# Reading a nanobody interface on an Aeromonas GGDEF protein

Target, a GGDEF domain-containing protein from Aeromonas: MPYYLFAPSLTGLFNRNHGKALLSEAYSFTLSREESMSLILCDIDHFKQINDSFGHPVGDQILAQVSGLLRKSVRGNDRIIRWGGEEFLILLENCTDMVAAELAERLRLRIASEQFQNVGKVTVSLGVASLFQKESLEQLISRCDEALYKSKRNLITHDPQPASRADMASE

Starting binder, a nanobody: DVQLQESGGGLVQAGGSLRLSCAASGSILDFYIVGWWRQAPGKEREFVARILGPDDITLADSVKGRFTISIDSAENTLALQMNRLKPEDTAVYYCFAERSRVYWGQGTQVTVSS

The target site combines helical residues (Lys72, Ser73, Val99, Glu102, Leu103, Arg106, Arg110) with loop residues (Glu35, Ser36, Val74, Arg75, Asn77, Asp78, Asn94, Cys95, Thr96). The nanobody approaches through its three binding loops, CDR1 to CDR3, and is numbered sequentially rather than by an antibody scheme.

All structures and outcomes here are computed predictions, untested by experiment. Each trial mutates the template, the best binder so far.

## Trial 1

Problem: Is p.Phe31Ile/p.Pro54Asn predicted to outperform the template?

Solution: No, it underperforms badly, with no reliable placement. In the template, the backbone of Phe31 (CDR1) hydrogen-bonds to target Arg75, while Pro54 (CDR2) rests against target Ser73 and Val74. Losing proline's rigid ring may loosen CDR2, though either mutation could be responsible.

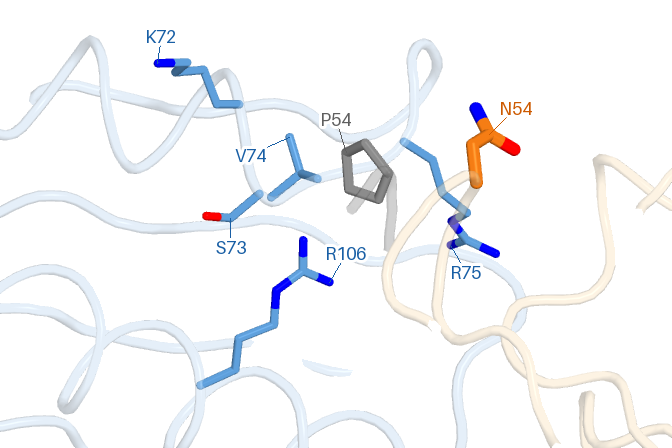
The p.Pro54Asn mutation near target Ser73, Val74 and Arg75, with the old side chain gray, the new orange and target residues blue. Dashes in these pictures mark polar contacts in a single prediction; only those that persist from model to model count as bonds in the text.

## Trial 2

Problem: Does p.Tyr32Glu/p.Gly53Ser/p.Asp56His compromise predicted recognition?

Solution: Yes, severely, and the pose becomes uncertain. Tyr32 in CDR1 contacts target Arg75, Asp78, Leu92, Cys95 and Val99, hydrogen-bonding to Asp78 and the Glu93 backbone. Glutamate probably suits this partly greasy, partly acidic patch poorly. CDR2 changes too, where Gly53's backbone bonds to target Arg75 and Asp56 forms a salt bridge with target Arg106.

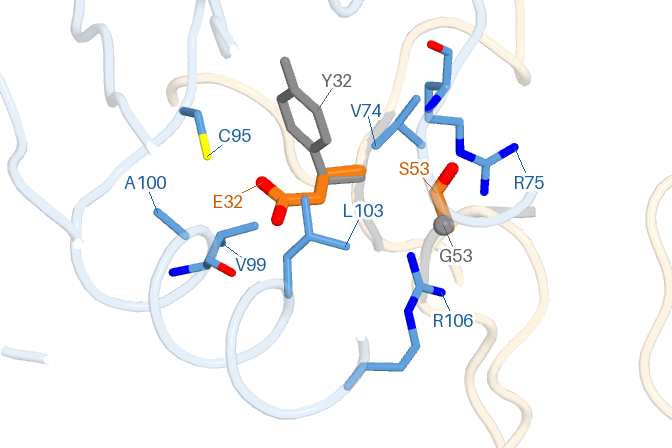
The p.Tyr32Glu/p.Gly53Ser mutations overlaid on the template pose, near target Arg75, Cys95 and Val99.

## Trial 3

Problem: Will p.Leu29Ile/p.Tyr32Lys/p.Pro54Thr strengthen modelled engagement?

Solution: No, it comes out far weaker, without a dependable pose. Leu29 in CDR1 only grazes target Arg75, so the likelier costs are putting a charge beside target Val99 and removing the proline again.

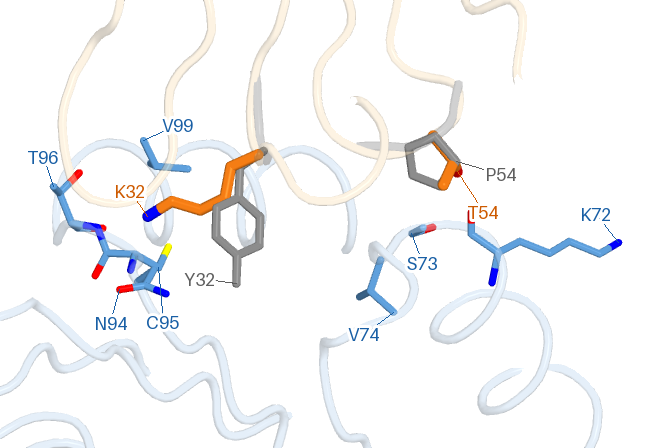
The p.Tyr32Lys/p.Pro54Thr mutations overlaid on the template pose, near target Ser73, Val74 and Val99.

## Trial 4

Problem: Is p.Leu29Ile/p.Ile33Glu/p.Arg99Glu a predicted improvement?

Solution: No, it is a long step backward, and docking is unresolved. Ile33 in CDR1 touches target Val99, and Arg99 in CDR3 lies against target Asn94. The glutamates sacrifice a hydrophobic contact and may be repelled by nearby acids such as target Glu102.

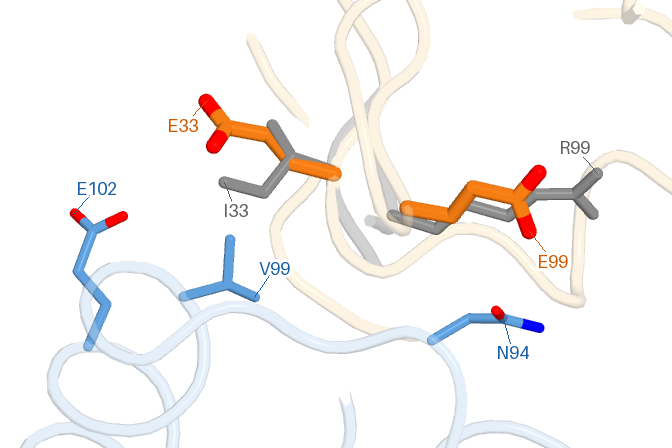
The p.Ile33Glu/p.Arg99Glu mutations overlaid on the template pose, near target Asn94, Val99 and Glu102.

## Trial 5

Problem: Should p.Phe31Trp/p.Ile51Asn/p.Asp56Ser bind better in the model?

Solution: No, it falls far behind and finds no convincing position. Tryptophan adds bulk near target Arg75, and serine gives up the salt bridge to target Arg106. Ile51 has no lasting target contact, but a polar replacement might unsettle CDR2 from within.

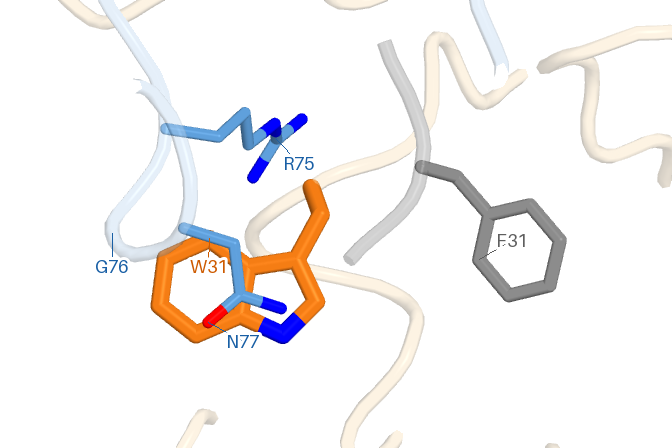
The p.Phe31Trp mutation overlaid on the template pose, near target Arg75 and Asn77.

## Trial 6

Problem: Does p.Asp56Arg/p.Glu98Asp harm computed recognition?

Solution: Yes, greatly, leaving the placement doubtful. Arginine puts a positive charge opposite target Arg106, plausibly turning attraction into repulsion. In CDR3, aspartate shortens a side chain that reaches target Val99.

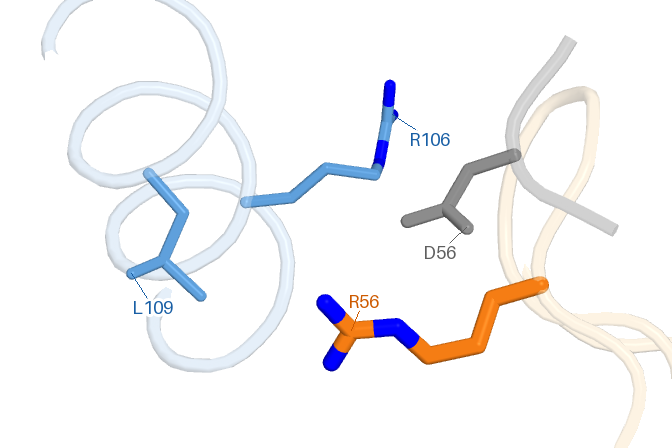
The p.Asp56Arg mutation near target Arg106 and Leu109.

## Trial 7

Problem: Is p.Tyr32Phe/p.Arg50Ser/p.Arg99Ile expected to engage more strongly?

Solution: No, much less strongly, and no pose is trustworthy. Phenylalanine lacks tyrosine's hydrogen-bonding hydroxyl, serine removes the salt bridge from Arg50 in CDR2 to target Glu102, and isoleucine offers target Asn94 no polar side chain. These losses cannot be weighed separately.

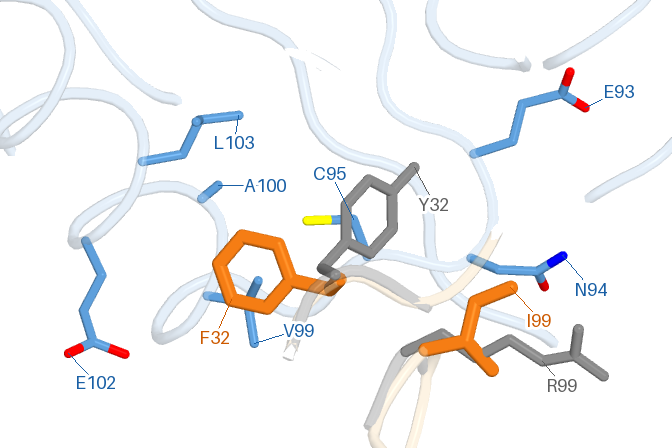
The p.Tyr32Phe/p.Arg99Ile mutations overlaid on the template pose, near target Asn94, Cys95 and Val99.

## Trial 8

Problem: Does p.Asp55Glu/p.Glu98Trp/p.Arg99His improve predicted binding?

Solution: No, it is a major setback, with no settled orientation. Asp55 in CDR2 forms a salt bridge with target Arg110, and glutamate keeps the charge but changes its reach. The new CDR3 rings may crowd target Asn94 and Val99.

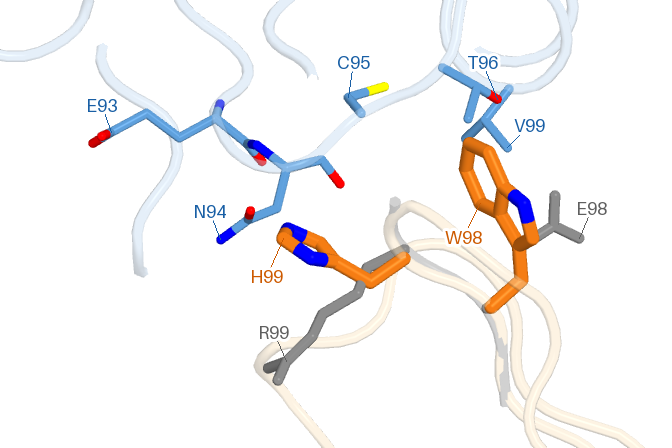
The p.Glu98Trp/p.Arg99His mutations overlaid on the template pose, near target Asn94, Thr96 and Val99.

## Trial 9

Problem: Does the model place p.Leu52Ala/p.Arg99Lys above the template?

Solution: No, far below, and it cannot position the binder reliably. Leu52 in CDR2 lies against target Glu102 and Arg106, so alanine probably leaves a gap. Lysine preserves Arg99's charge but may not be a harmless substitute.

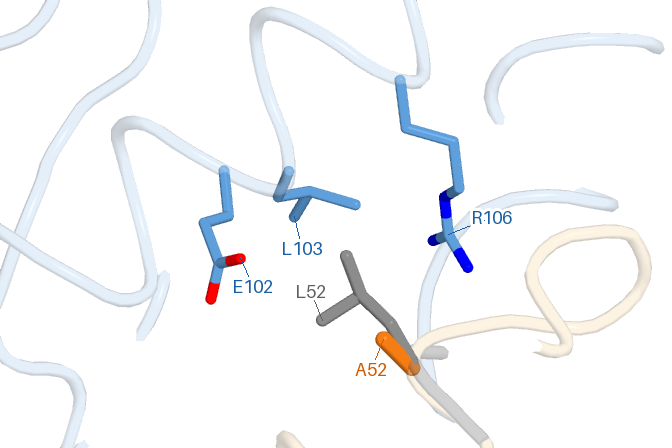
The p.Leu52Ala mutation overlaid on the template pose, near target Glu102, Leu103 and Arg106.

## Trial 10

Problem: Does p.Leu29Glu/p.Tyr32Met compromise predicted recognition?

Solution: No, recognition improves, and this becomes the template. Glu29, like leucine, only brushes target Arg75. Met32 gives up tyrosine's hydrogen bonds and nestles against target Arg75, Val99 and Leu103. Meanwhile, binder Arg99 gains a salt bridge to target Asp78 and hydrogen bonds to the Glu93 and Asn94 backbones. Flexible, nonpolar methionine may fit the patch while freeing tyrosine's polar partners for Arg99, although Glu29 could contribute.

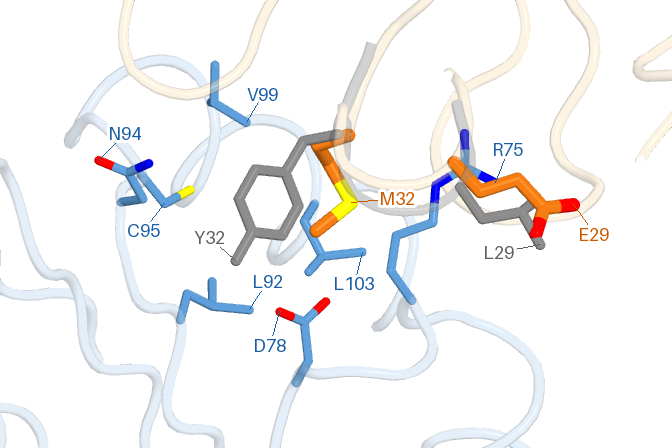
The p.Leu29Glu/p.Tyr32Met mutations near target Arg75, Asp78, Val99 and Leu103.

## Trial 11

Problem: Will p.Leu52Tyr/p.Arg99Leu/p.Ser100Asp tighten modelled binding?

Solution: No, it is much weaker, with no credible pose. Leucine cannot reproduce Arg99's new polar network, and tyrosine may overfill Leu52's space against target Glu102, Leu103 and Arg106. Aspartate adds charge where Ser100 in CDR3 meets target Asn94.

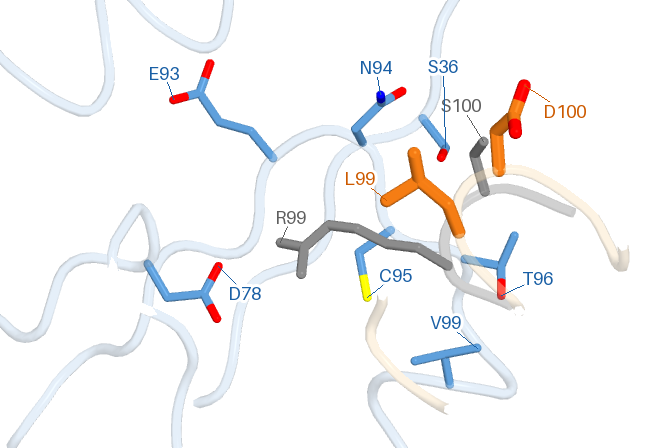
The p.Arg99Leu/p.Ser100Asp mutations overlaid on the template pose, near target Ser36, Asp78 and Asn94.

## Trial 12

Problem: Is p.Arg50Gln/p.Asp56Leu/p.Ser100Asn a predicted improvement?

Solution: Yes, and all three mutations carry forward. Gln50 trades the salt bridge with target Glu102 for a hydrogen bond. Leu56 also surrenders a salt bridge, instead lying along target Arg106 and Arg110, whose hydrocarbon stems can accept a greasy neighbor. Asn100 adds a hydrogen bond to target Asn94. The gains apparently also offset lost contacts from Leu52 to target Arg106 and from Arg99's backbone to target Thr96, but no single mutation can be credited.

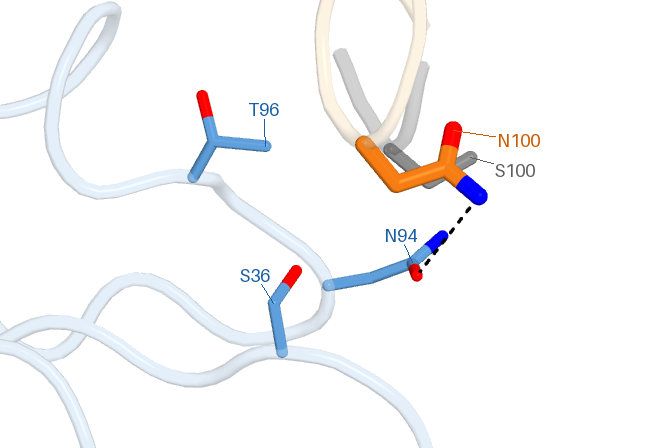
The p.Ser100Asn mutation near target Ser36, Asn94 and Thr96, with the old binder overlaid on the new pose.

## Trial 13

Problem: Is p.Gln50Asp/p.Thr58Ile/p.Arg99Ser computed to outperform the template?

Solution: No, it does far worse. Asp50 leaves target Glu102 for a salt bridge with Arg106, which Ile58 in CDR2 contacts more fully than threonine did. However, Ser99 only skims the loop that arginine gripped. The pose shifts, and the backbones of binder Glu29, Phe31 and Gly53 lose their hydrogen bonds to target Arg75. The new contacts seemingly cannot compensate.

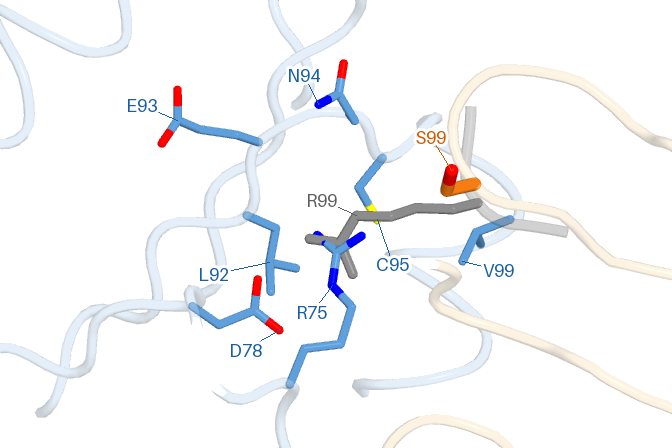
The p.Arg99Ser mutation near target Asp78, Glu93 and Asn94.

## Trial 14

Problem: Does p.Leu56Phe/p.Phe96Ala/p.Asn100Leu impair modelled recognition?

Solution: Yes, heavily, and the docking is uncertain. Leucine forfeits Asn100's side-chain hydrogen bonding to target Asn94, while phenylalanine may fit less well along target Arg106 and Arg110. Alanine removes the CDR3 ring that touches target Arg165, outside the main site.

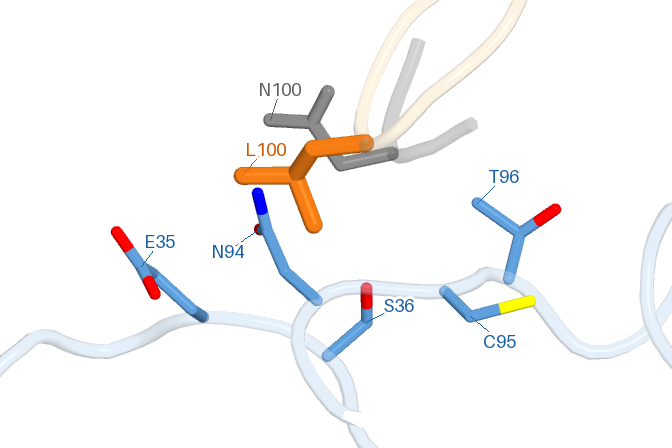
The p.Asn100Leu mutation overlaid on the template pose, near target Ser36, Asn94 and Thr96.

## Trial 15

Problem: Is p.Gly53Val/p.Arg99Asn/p.Asn100Ser expected to engage more strongly?

Solution: Yes, more strongly, so it becomes the template. Val53 leans against target Arg75, replacing glycine's backbone hydrogen bond. Asn99 loses arginine's network but stays against target Asn94, and the restored Ser100 hydrogen-bonds to target Ser36 and Asn94.

The pose shifts: binder Asp30 takes over backbone bonding to target Arg75 from Glu29 and Phe31, and Met32 exchanges target Leu103 for Cys95. Arg99 is thus dispensable in this combination, perhaps because the new pose supplies other contacts.

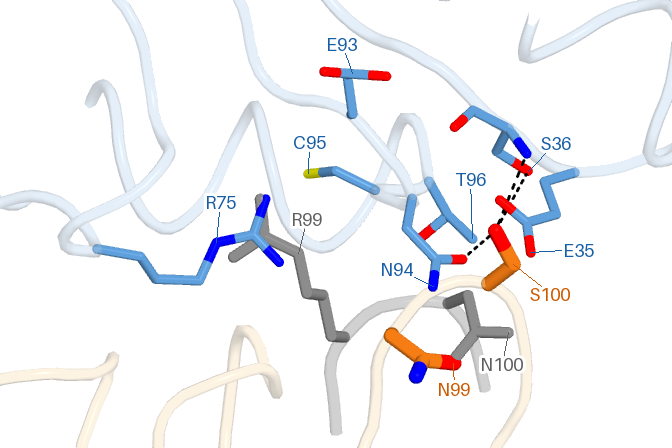
The p.Arg99Asn/p.Asn100Ser mutations near target Ser36, Glu93 and Asn94.

## Trial 16

Problem: Does p.Phe31Val/p.Pro54Met/p.Asn99Ile improve predicted binding?

Solution: No, it is a large step backward, without a reliable pose. Phe31 now hardly reaches target Arg75, so contacts say little about its replacement. Methionine removes the rigid ring beside target Ser73 and Val74, and isoleucine sets a nonpolar group against target Asn94; either could be costly.

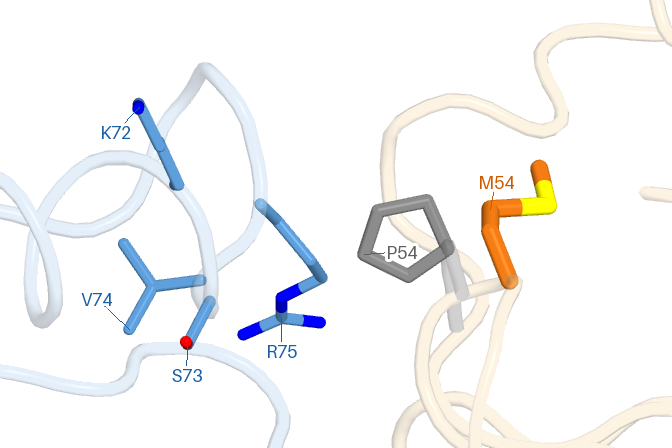
The p.Pro54Met mutation near target Ser73, Val74 and Arg75.

## The resulting design

The best design comes from trial 15 and carries p.Leu29Glu/p.Tyr32Met/p.Arg50Gln/p.Gly53Val/p.Asp56Leu/p.Arg99Asn. It is predicted to bind far better than the start, with a confidently modelled interface.

Final sequence: DVQLQESGGGLVQAGGSLRLSCAASGSIEDFMIVGWWRQAPGKEREFVAQILVPDLITLADSVKGRFTISIDSAENTLALQMNRLKPEDTAVYYCFAENSRVYWGQGTQVTVSS

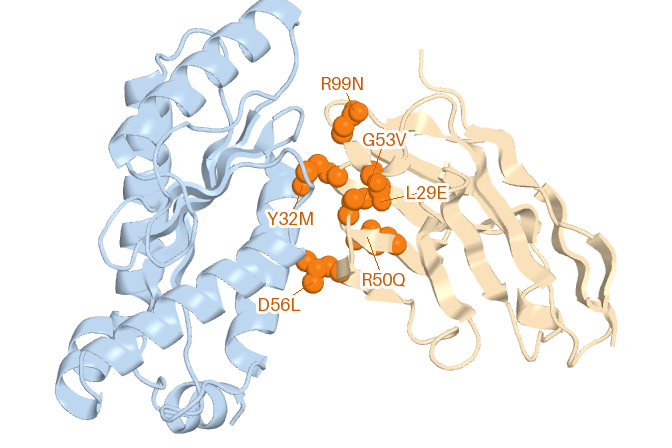
The final complex, with the target pale blue, the binder pale orange and side chains differing from the start as orange spheres.

## What this target wants

The predictions favor nonpolar contacts supported by polar ones. Binder Met32 and Ile33 cover target Val99, helped by Glu98. Met32 and Val53 flank target Arg75, which also bonds to the binder's CDR1 backbone, and rigid Pro54 meets target Ser73 and Val74.

Along the target helix, they favor medium-sized aliphatic side chains: Leu52 against Glu102 and Leu103, and Leu56 against Arg106 and Arg110. Binder Gln50 hydrogen-bonds to target Glu102, Asp55 pairs with target Arg110, and Thr58 and the Ile57 backbone bond to target Arg106. Near target Ser36 and Asn94, neutral polar residues, Asn99 and Ser100, suit the final pose.

Every trial changes several residues, so the warnings are tentative. The predictions disfavor replacing binder Phe31 or Pro54, charges at 32 or 33, alanine or tyrosine at 52, arginine or rings at 56, and greasy or acidic side chains at 99 and 100.